A phenylalanine sits on a helix near the C-terminus of the ribonuclease P protein component from Spirochaetaceae, with a greasy leucine next door and charged side chains a turn or so away on either side. This helix was the main landing site for a nanobody that was then altered one mutant at a time. Nothing here was measured: the structures were modelled, and every effect on binding came from a calculation on the interface.

Target sequence: MRKNLTKAEILRSKPEISIVFSSKVVYRTQGLHLRIVENDLGWSRVLFTTPRMFRGAVARNRARRHVREVYRLIKGQLRGHYDMAFVLYPGLYEFSDRFLQVETLLRRAEAIPQS

Starting nanobody: QVQLVESGGGLVQPGGSLRLSCVASGFTSGIYSMNWFRQAPGKEREFVAGVIVGYNLTYYADSVKGRFTVSRDDAKNTVYLQMNSLKPEDTGVYYCKRLDSDDFRFLWGQGTQVTVSS

In silico complex, binder last:
């Protein structure tokens, strides 16, 4: 099953990003934060970003690649349509760790099924 | 308290095999990650292989793909690393690591030495 992100699935306009970051609720793990709001579209949109303190272009690109791939694997389980911003923090995180981070935050946000 | 203990290391000739075990105690059930790392003298720890428990998904470093296999026995709370076709460059201390799902802190084992030498 093809799970690539399309242009429409990328959250990129400044006003729309601002709405997501204005959410008063932030879901947190060590290494990954999520802001998430419901939208009125027929699909979900996502942004993967790194804070300024996350040094090293190679490390940032690796983290984004891992979290993007994890999201692609999980997005079929989303219960609704959301605008989401994932903020990726540095650390010794492999693909499987990033999977646990994304899954846990989406589950805590009630965006995917429990258990 | 949550603990990880590795075992099964040893001295083996090139081309040989070893099976490492990582026994966990004090963990809660759920979805979690368990990864194998190794560290050669003078080098940083490097990822070897891992599993995402709950999704039954495994992942391998390119350098070991096809030679190493991760498996588990949930009844014994154990993750295994089967290492075949061992090479001198596989020498190092092997650690298992779990990301604790309660607070997302890494938990490391003490390590087990693997030496591949003729």
């Amino acid at each position: 099953m093809r799970k690539n992100l399309t242009k429409a699935e990328i959250l990129r306009s400044k006003p729309e990003i601002s709405i997501v970051f204005s959410s008063k609720v932030v879901y947190r793990t060590q290494g990954l934060h999520l802001r998430i709001v419901e939208n009125d579209l027929g699909w979900s949109r996502v942004l993967f970003t790194t804070p300024r303190m996350f040094r090293g272009a190679v490390a940032r690109n690796r983290a984004r690649r891992h979290v993007r791939e994890v999201y692609r694997l999980i997005k079929g389980q989303l219960r609704g349509h959301y605008d989401m911003a994932f903020v990726l923090y540095p650390g010794l995180y492999e693909f499987s760790d990033r999977f646990l981070q994304v899954e846990t935050l989406l589950r805590r946000a009630e965006a995917i099924p429990q258990s | 308290q949550v603990q990880l203990v590795e075992s099964g290391g040893g001295l083996v000739q090139p081309g040989g095999s070893l099976r490492l075990s990582c026994v966990a105690s004090g963990f809660t059930s759920g979805i979690y990650s368990m990864n194998w790392f190794r560290q050669a003298p003078g080098k940083e720890r490097e990822f070897v292989a891992g599993v995402i428990v709950g999704y039954n998904l495994t992942y391998y470093a390119d350098s070991v793909k096809g030679r190493f296999t991760v498996s588990r026995d949930d009844a014994k709370n154990t993750v295994y690393l089967q290492m075949n076709s061992l090479k001198p460059e596989d020498t190092g201390v092997y650690y298992c690591k779990r990301l604790d799902s309660d607070d997302f802190r890494f938990l490391w084992g003490q390590g087990t030495q693997v030496t591949v030498s003729s």

Residues are numbered sequentially along each chain, not by an antibody scheme, and all substitutions were in the nanobody. At the start, its CDR2 lay against the target's F95 and that central phenylalanine, F99, while CDR3 covered the target's D97, L100 and T104. Each mutant was compared with its parent, the best design up to that point.

## Mutant 1: S33A and L99Q

S33A in CDR1 and L99Q in CDR3 were together predicted to strengthen binding, and this mutant became the parent. The serine had hydrogen-bonded to the target's D97, whereas alanine only grazed S96 and L100. Glutamine kept the leucine's contact with the target's L100 but let go of D97, as did the nanobody's N35. These losses do not explain the gain, and neither substitution can take the credit alone.

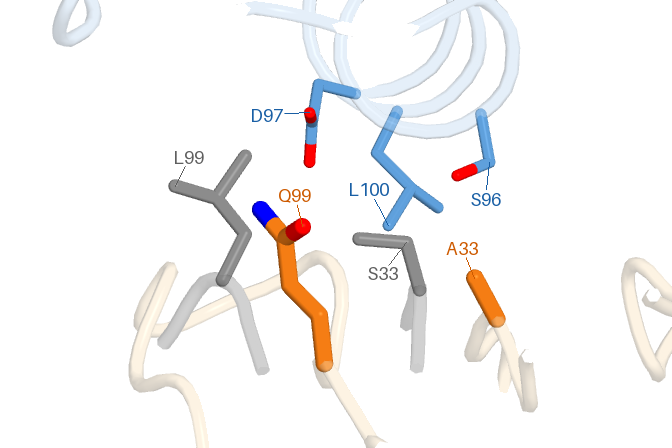
S33A and L99Q near the target's S96, D97 and L100, with old side chains in gray, new ones in orange and target residues in blue. The close-ups each come from a single predicted structure, whose polar contacts are dashed; the discussion ignores those that don't recur across predictions.

## Mutant 2: N35Y and F106A

With N35Y in CDR1 and F106A in CDR3, the nanobody was far less likely to bind, by the model, and both were dropped. No reliable bound arrangement emerged. N35 had hydrogen-bonded to the target's S96, a job for which tyrosine may be too bulky. F106 had no steady target contact in the parent, but it may have supported its own loop.

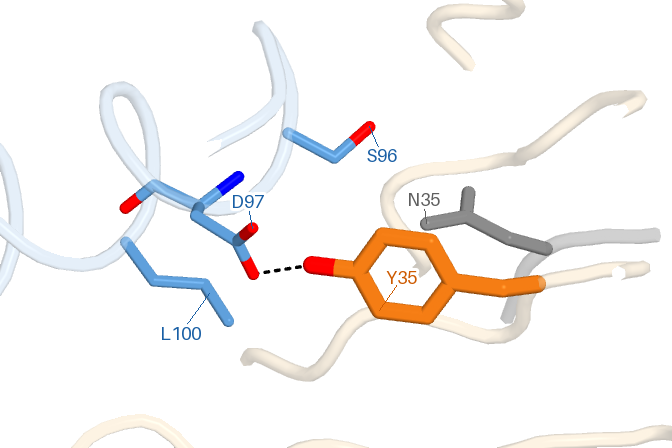
N35Y with the target's S96, D97 and L100.

## Mutant 3: I52V and S101M

I52V in CDR2, paired with S101M in CDR3, came out behind in the prediction and was not kept. Valine still touched the target's S96 and F99, as isoleucine had. Methionine leaned on the target's L100, but the backbone hydrogen bond from position 101 to the target's T104 disappeared. That trade may have been a poor one, though the shorter valine could also have contributed.

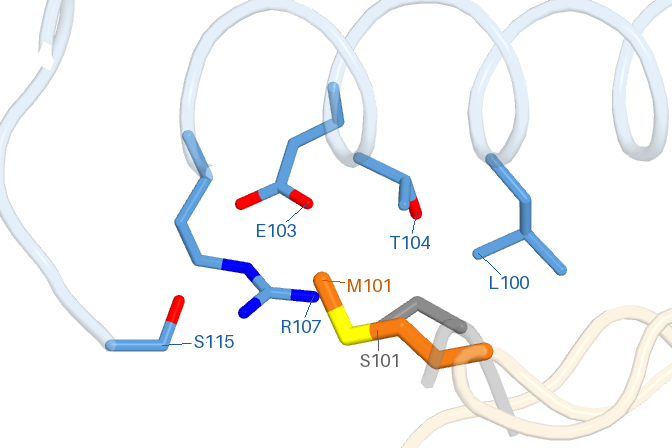
S101M with the target's L100, E103, T104, R107 and S115.

## Mutant 4: I52L

I52L alone was predicted to diminish binding sharply, so isoleucine stayed. It had nestled against the target's S96 and F99, and with leucine the model could not settle on a placement for the nanobody. The two side chains are equal in size but branch at different carbons, which suggests that shape mattered here as well as hydrophobicity.

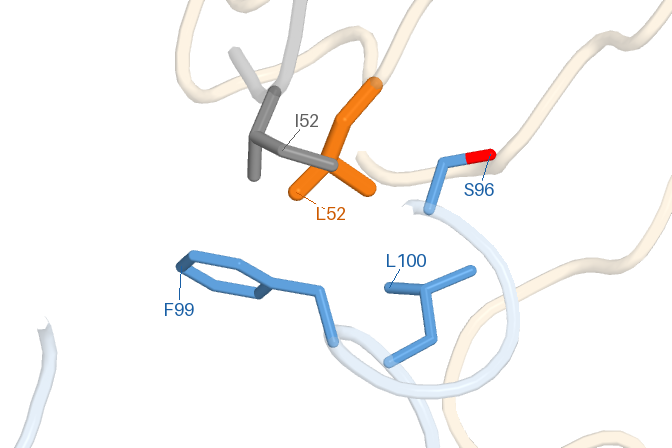
I52L with the target's S96, F99 and L100.

## Mutant 5: A33Q and I52V

The combination of A33Q and I52V was expected to be a much weaker binder and was discarded. Again there was no trustworthy complex to inspect. Valine had preserved the contacts of position 52 in mutant 3, so suspicion fell on glutamine, which may not fit where alanine just brushed the target's S96 and L100.

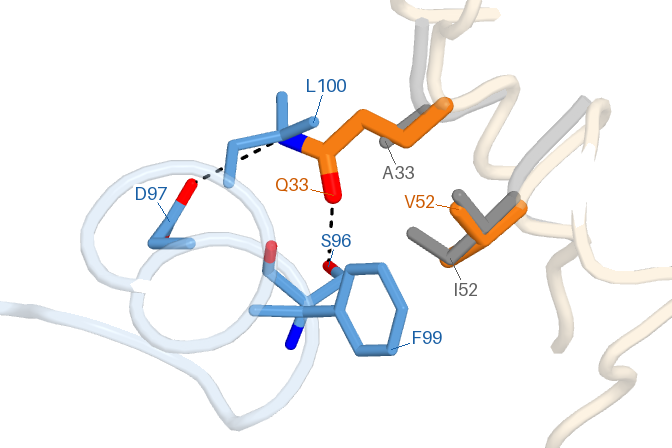
A33Q and I52V with the target's S96, D97, F99 and L100.

## Mutant 6: D103T

D103T in CDR3 was predicted to boost binding and was carried forward. Neither side chain made steady contact with the target, but the neighbors changed. The nanobody's S101 gained hydrogen bonds to the target's E103 and T104, and the backbone of its D102 gained one to T104. Removing a charge from an acidic loop may have let it settle more closely against the helix.

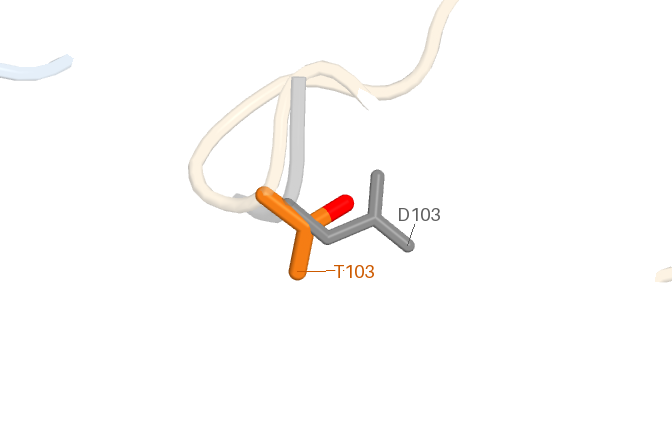
D103T, with no target residue close enough to be drawn.

## Mutant 7: Y59L and D102P

Y59L in CDR2 and D102P in CDR3 left the nanobody less likely to bind, by the model, and the parent stood. The aspartate had formed salt bridges with the target's R107 and R108, plus backbone hydrogen bonds to T104 and R108. Proline, with no charge and no backbone NH, kept none of these. Leucine held on to the target's F95 but lost the tyrosine's contact with S96, so both substitutions may have carried a cost.

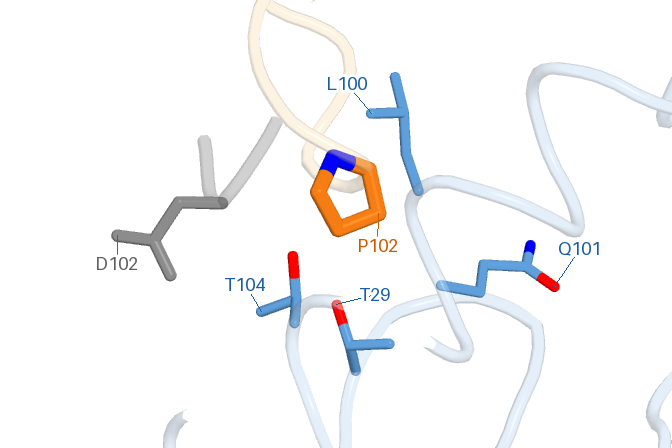
D102P, with the old binder laid onto the new pose, near the target's T29, L100, Q101 and T104.

## Mutant 8: N56G and L57V

Two adjacent CDR2 substitutions, N56G and L57V, came out ahead in the prediction and gave the next parent. Position 56 had no steady target contact before or after, and valine met the same hydrophobic patch as leucine, the target's L73, F95 and F99. The nanobody's Y55 even lost a hydrogen bond to the target's E103. Glycine might have eased the loop's turn, but the contacts offered no explanation.

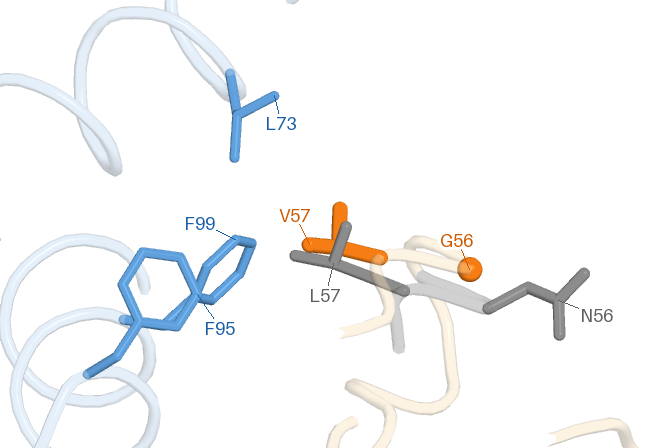
L57V and N56G with the target's L73, F95 and F99.

## Mutant 9: G30S and Y55W

G30S in CDR1 and Y55W in CDR2 left predicted binding about the same and were not adopted. Serine grazed the target's S115, where glycine had made no steady contact. Tryptophan kept the tyrosine's contacts with the target's F99 and E103 and spread onto I74, Q77 and I112, yet the pair brought no net benefit.

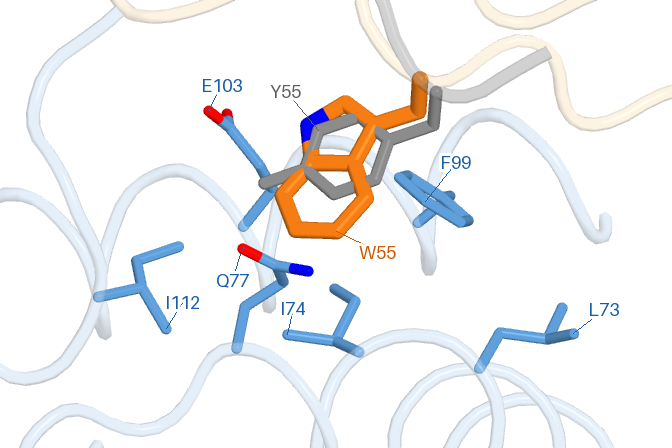
Y55W with the target's L73, I74, Q77, F99, E103 and I112.

## Mutant 10: S101D and F104L

S101D and F104L, both in CDR3, were predicted to weaken binding greatly and were rejected. Serine had hydrogen-bonded to the target's E103, T104 and R107, while aspartate merely skimmed L100, perhaps repelled by E103. Phenylalanine had lain across the target's T29, Q30, L100, Q101 and T104, but the smaller leucine made only glancing contact with Q30, Y93 and D97. The nanobody's D102 also lost its backbone hydrogen bonds, so the loop's grip seemed to loosen as a whole.

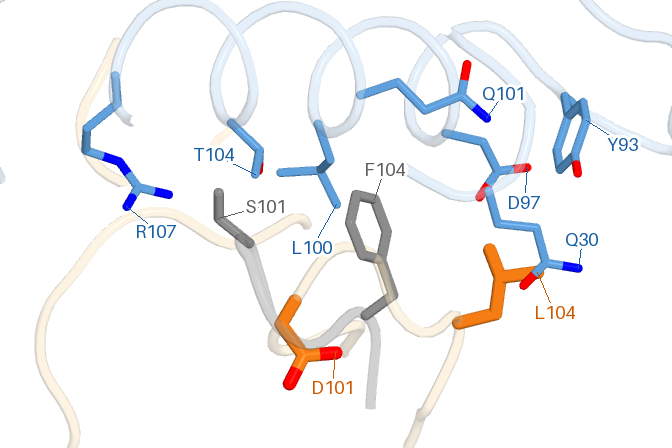
F104L and S101D with the target's Q30, Y93, D97, L100, Q101, T104 and R107.

## Mutant 11: Y55W and T58L

Y55W with T58L, both in CDR2, finished level with the parent in the prediction, and neither was kept. Tryptophan added the target's I74 and Q77 to the existing contacts with F99 and E103. Position 58 stayed out of steady contact as either threonine or leucine, leaving the new hydrophobic group little to act on.

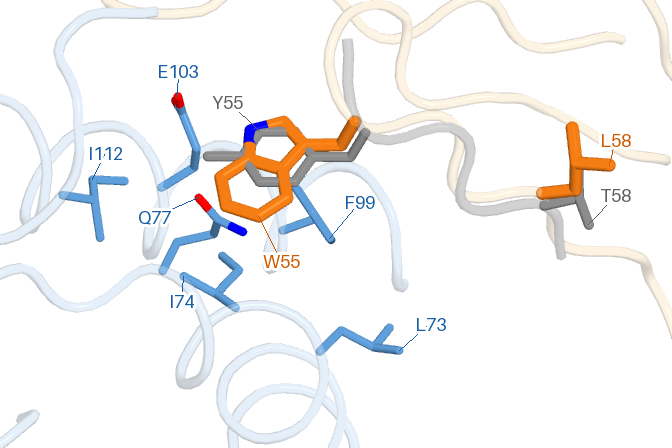
Y55W and T58L with the target's L73, I74, Q77, F99, E103 and I112.

## Mutant 12: Y55W

On its own, Y55W was expected to bind about as well as the parent, which kept its tyrosine. The larger ring again reached beyond the target's F99 and E103 to I74, Q77 and I112. Apparently either aromatic could do the useful work, and covering more surface added little.

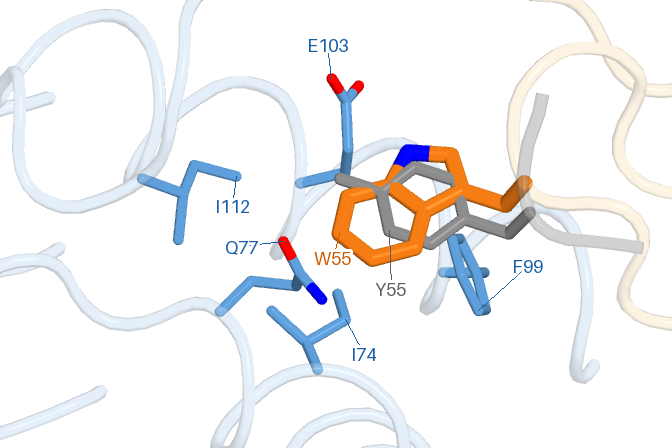
Y55W with the target's I74, Q77, F99, E103 and I112.

## Mutant 13: Y55W and D102F

Y55W combined with D102F fell far behind in the prediction and was set aside. Tryptophan covered much the same patch and hydrogen-bonded to the target's E103. Phenylalanine only brushed the target's T104, giving up the aspartate's salt bridges to R107 and R108 and its backbone hydrogen bonds. The nanobody's S101 lost its bonds to the target's E103 and T104 too. Because Y55W alone had been neutral, D102F was the likely cause.

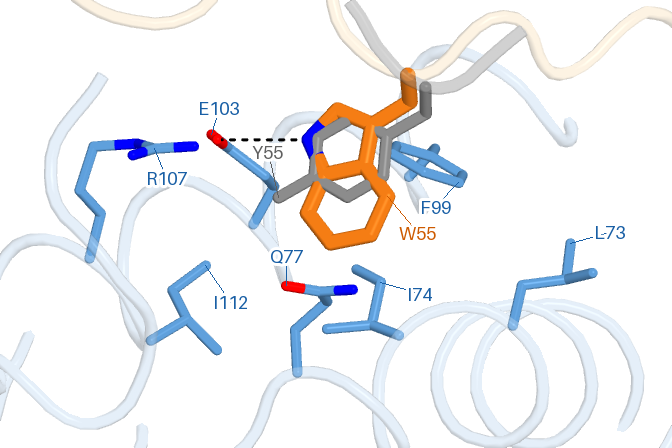
Y55W with the target's L73, I74, Q77, F99, E103, R107 and I112.

## Mutant 14: Y55W and R105A

Pairing Y55W with R105A in CDR3 made no real difference to predicted binding, and the parent remained. Tryptophan made the same contacts as it had alone. Neither arginine nor alanine at 105 engaged the target steadily, so the long, charged side chain appeared dispensable.

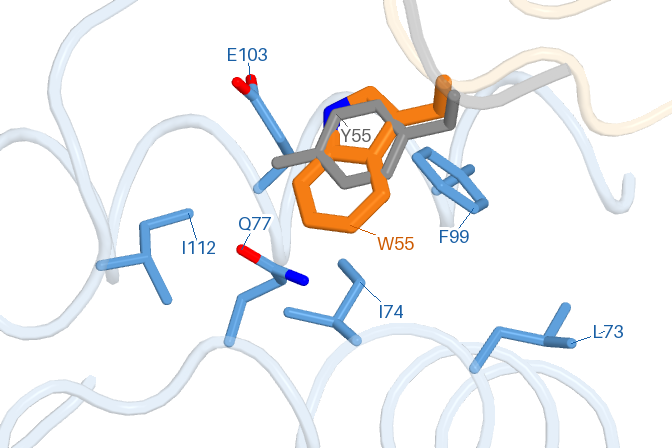
Y55W with the target's L73, I74, Q77, F99, E103 and I112.

## Mutant 15: V57L and Q99R

V57L with Q99R was about as likely to bind as the parent, by the model, and was not taken up. Leucine touched the target's L73, F95 and F99, just as valine had. Arginine kept the glutamine's contact with the target's L100 and added a salt bridge to D97. However, the nanobody's D102 lost its salt bridge to the target's R108 and its backbone bond to T104, so gains and losses may have cancelled.

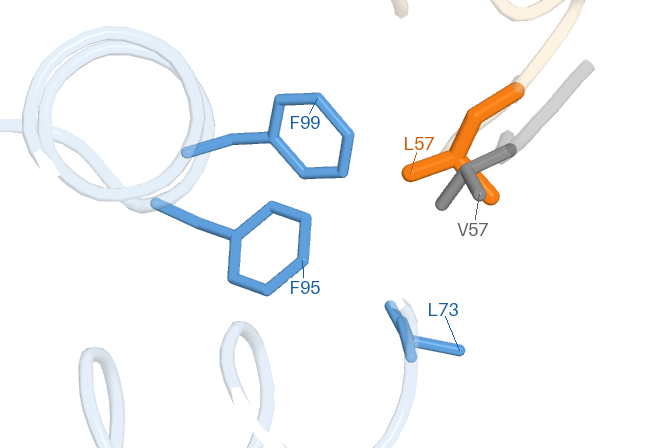
V57L with the target's L73, F95 and F99.

## Mutant 16: D100E

D100E in CDR3 had little predicted effect on binding, and aspartate stayed. Both acids made only faint contact with the target's L100, so the extra methylene presumably had nothing to gain or disturb.

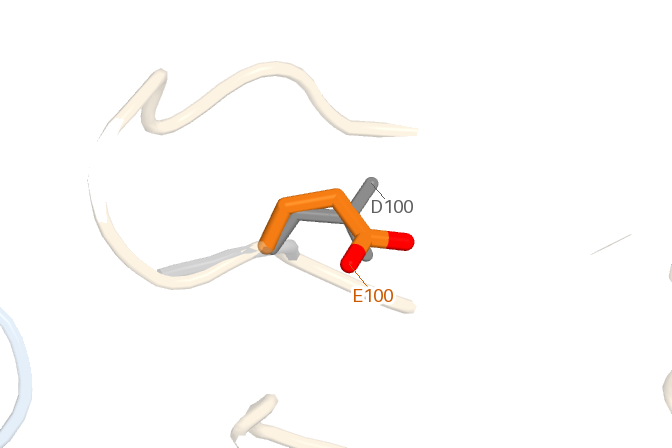
D100E, with no target residue near enough to be shown.

## Mutant 17: G30S

G30S by itself was expected to make a far weaker binder and was dropped. Serine picked up a light touch on the target's S115, and the nanobody's Y55 gained a hydrogen bond to the target's E103, neither of which explains the decline. Glycine may allow a backbone shape that CDR1 needs, but the same substitution had been tolerated alongside Y55W, so that reading is uncertain.

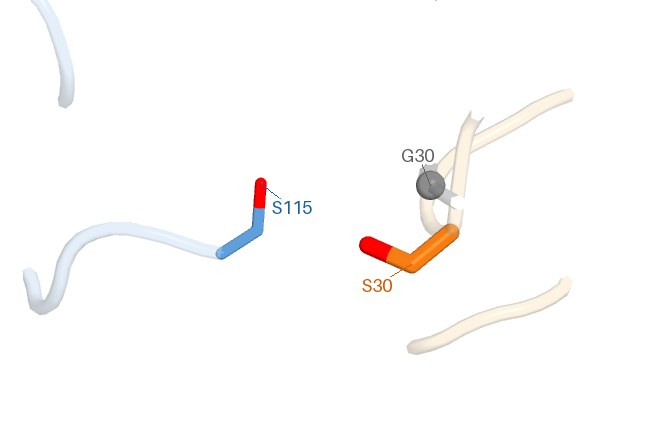
G30S with the target's S115.

## Mutant 18: F104M

F104M was predicted to weaken binding, so phenylalanine was retained. Methionine preserved contact with the target's T29, L100, Q101 and T104 but no longer reached Q30. A flexible chain probably filled this surface less well than a broad, rigid ring.

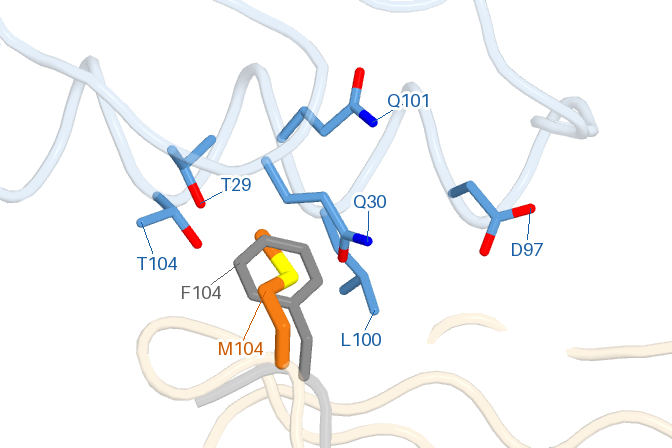
F104M with the target's T29, Q30, D97, L100, Q101 and T104.

## Mutant 19: V57L and R105P

V57L and R105P together came out far behind in the prediction and were not kept. Leucine made the same contacts as valine, and position 105 still had no steady hold on the target. Yet the nanobody's S101 lost its hydrogen bonds to the target's E103 and T104, and its D102 lost the backbone bond to T104. Since leucine at 57 and alanine at 105 had each been tolerated in other mutants, proline had probably distorted CDR3.

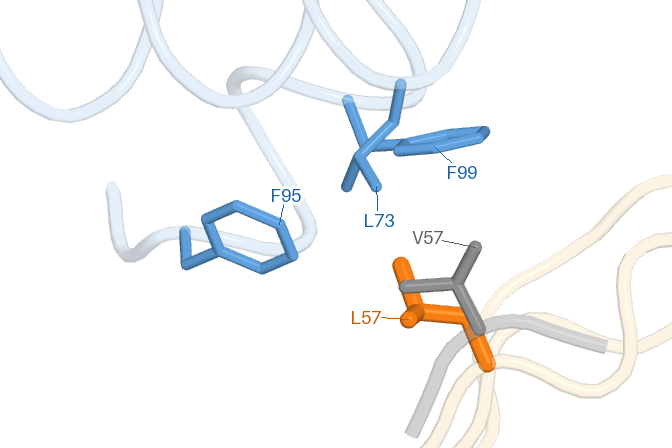
V57L with the target's L73, F95 and F99.

## What the target wants

The best design overall was mutant 8, carrying S33A, N56G, L57V, L99Q and D103T. It was expected to be a far stronger binder than the starting nanobody, and its interface was modelled with confidence.

Final nanobody: QVQLVESGGGLVQPGGSLRLSCVASGFTSGIYAMNWFRQAPGKEREFVAGVIVGYGVTYYADSVKGRFTVSRDDAKNTVYLQMNSLKPEDTGVYYCKRQDSDTFRFLWGQGTQVTVSS

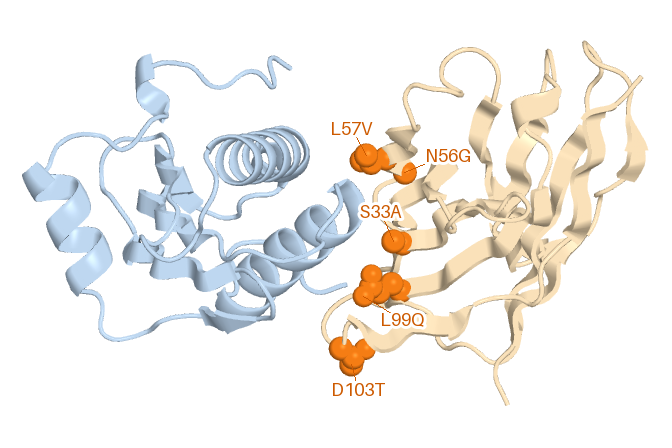
The whole final complex, with the target in pale blue, the nanobody in pale orange and side chains that differ from the start as orange spheres.

The predictions favored a hydrophobic CDR2 around the target's L73, F95 and F99: isoleucine at 52, tyrosine or tryptophan at 55, and valine or leucine at 57, with Y59 alongside. Near the target's S96, they favored a small residue at 33 and the hydrogen-bonding N35, although bulkier replacements were only tried in pairs.

Farther along the helix, they favored a CDR3 with a small hydroxyl at 101 for the target's E103, T104 and R107, an aspartate at 102 for R107 and R108, and phenylalanine at 104 over T29, Q30 and L100. Threonine was preferred to aspartate at 103, even without a steady contact of its own.

The changes to avoid, by these predictions, were leucine at 52, serine at 30 on its own, loss of the acid at 102 or the ring at 104, and proline at 102 or 105. Extra surface or a new salt bridge brought no predicted gain in these mutants, while those that broke the polar network of the nanobody's S101 and D102 usually fell behind.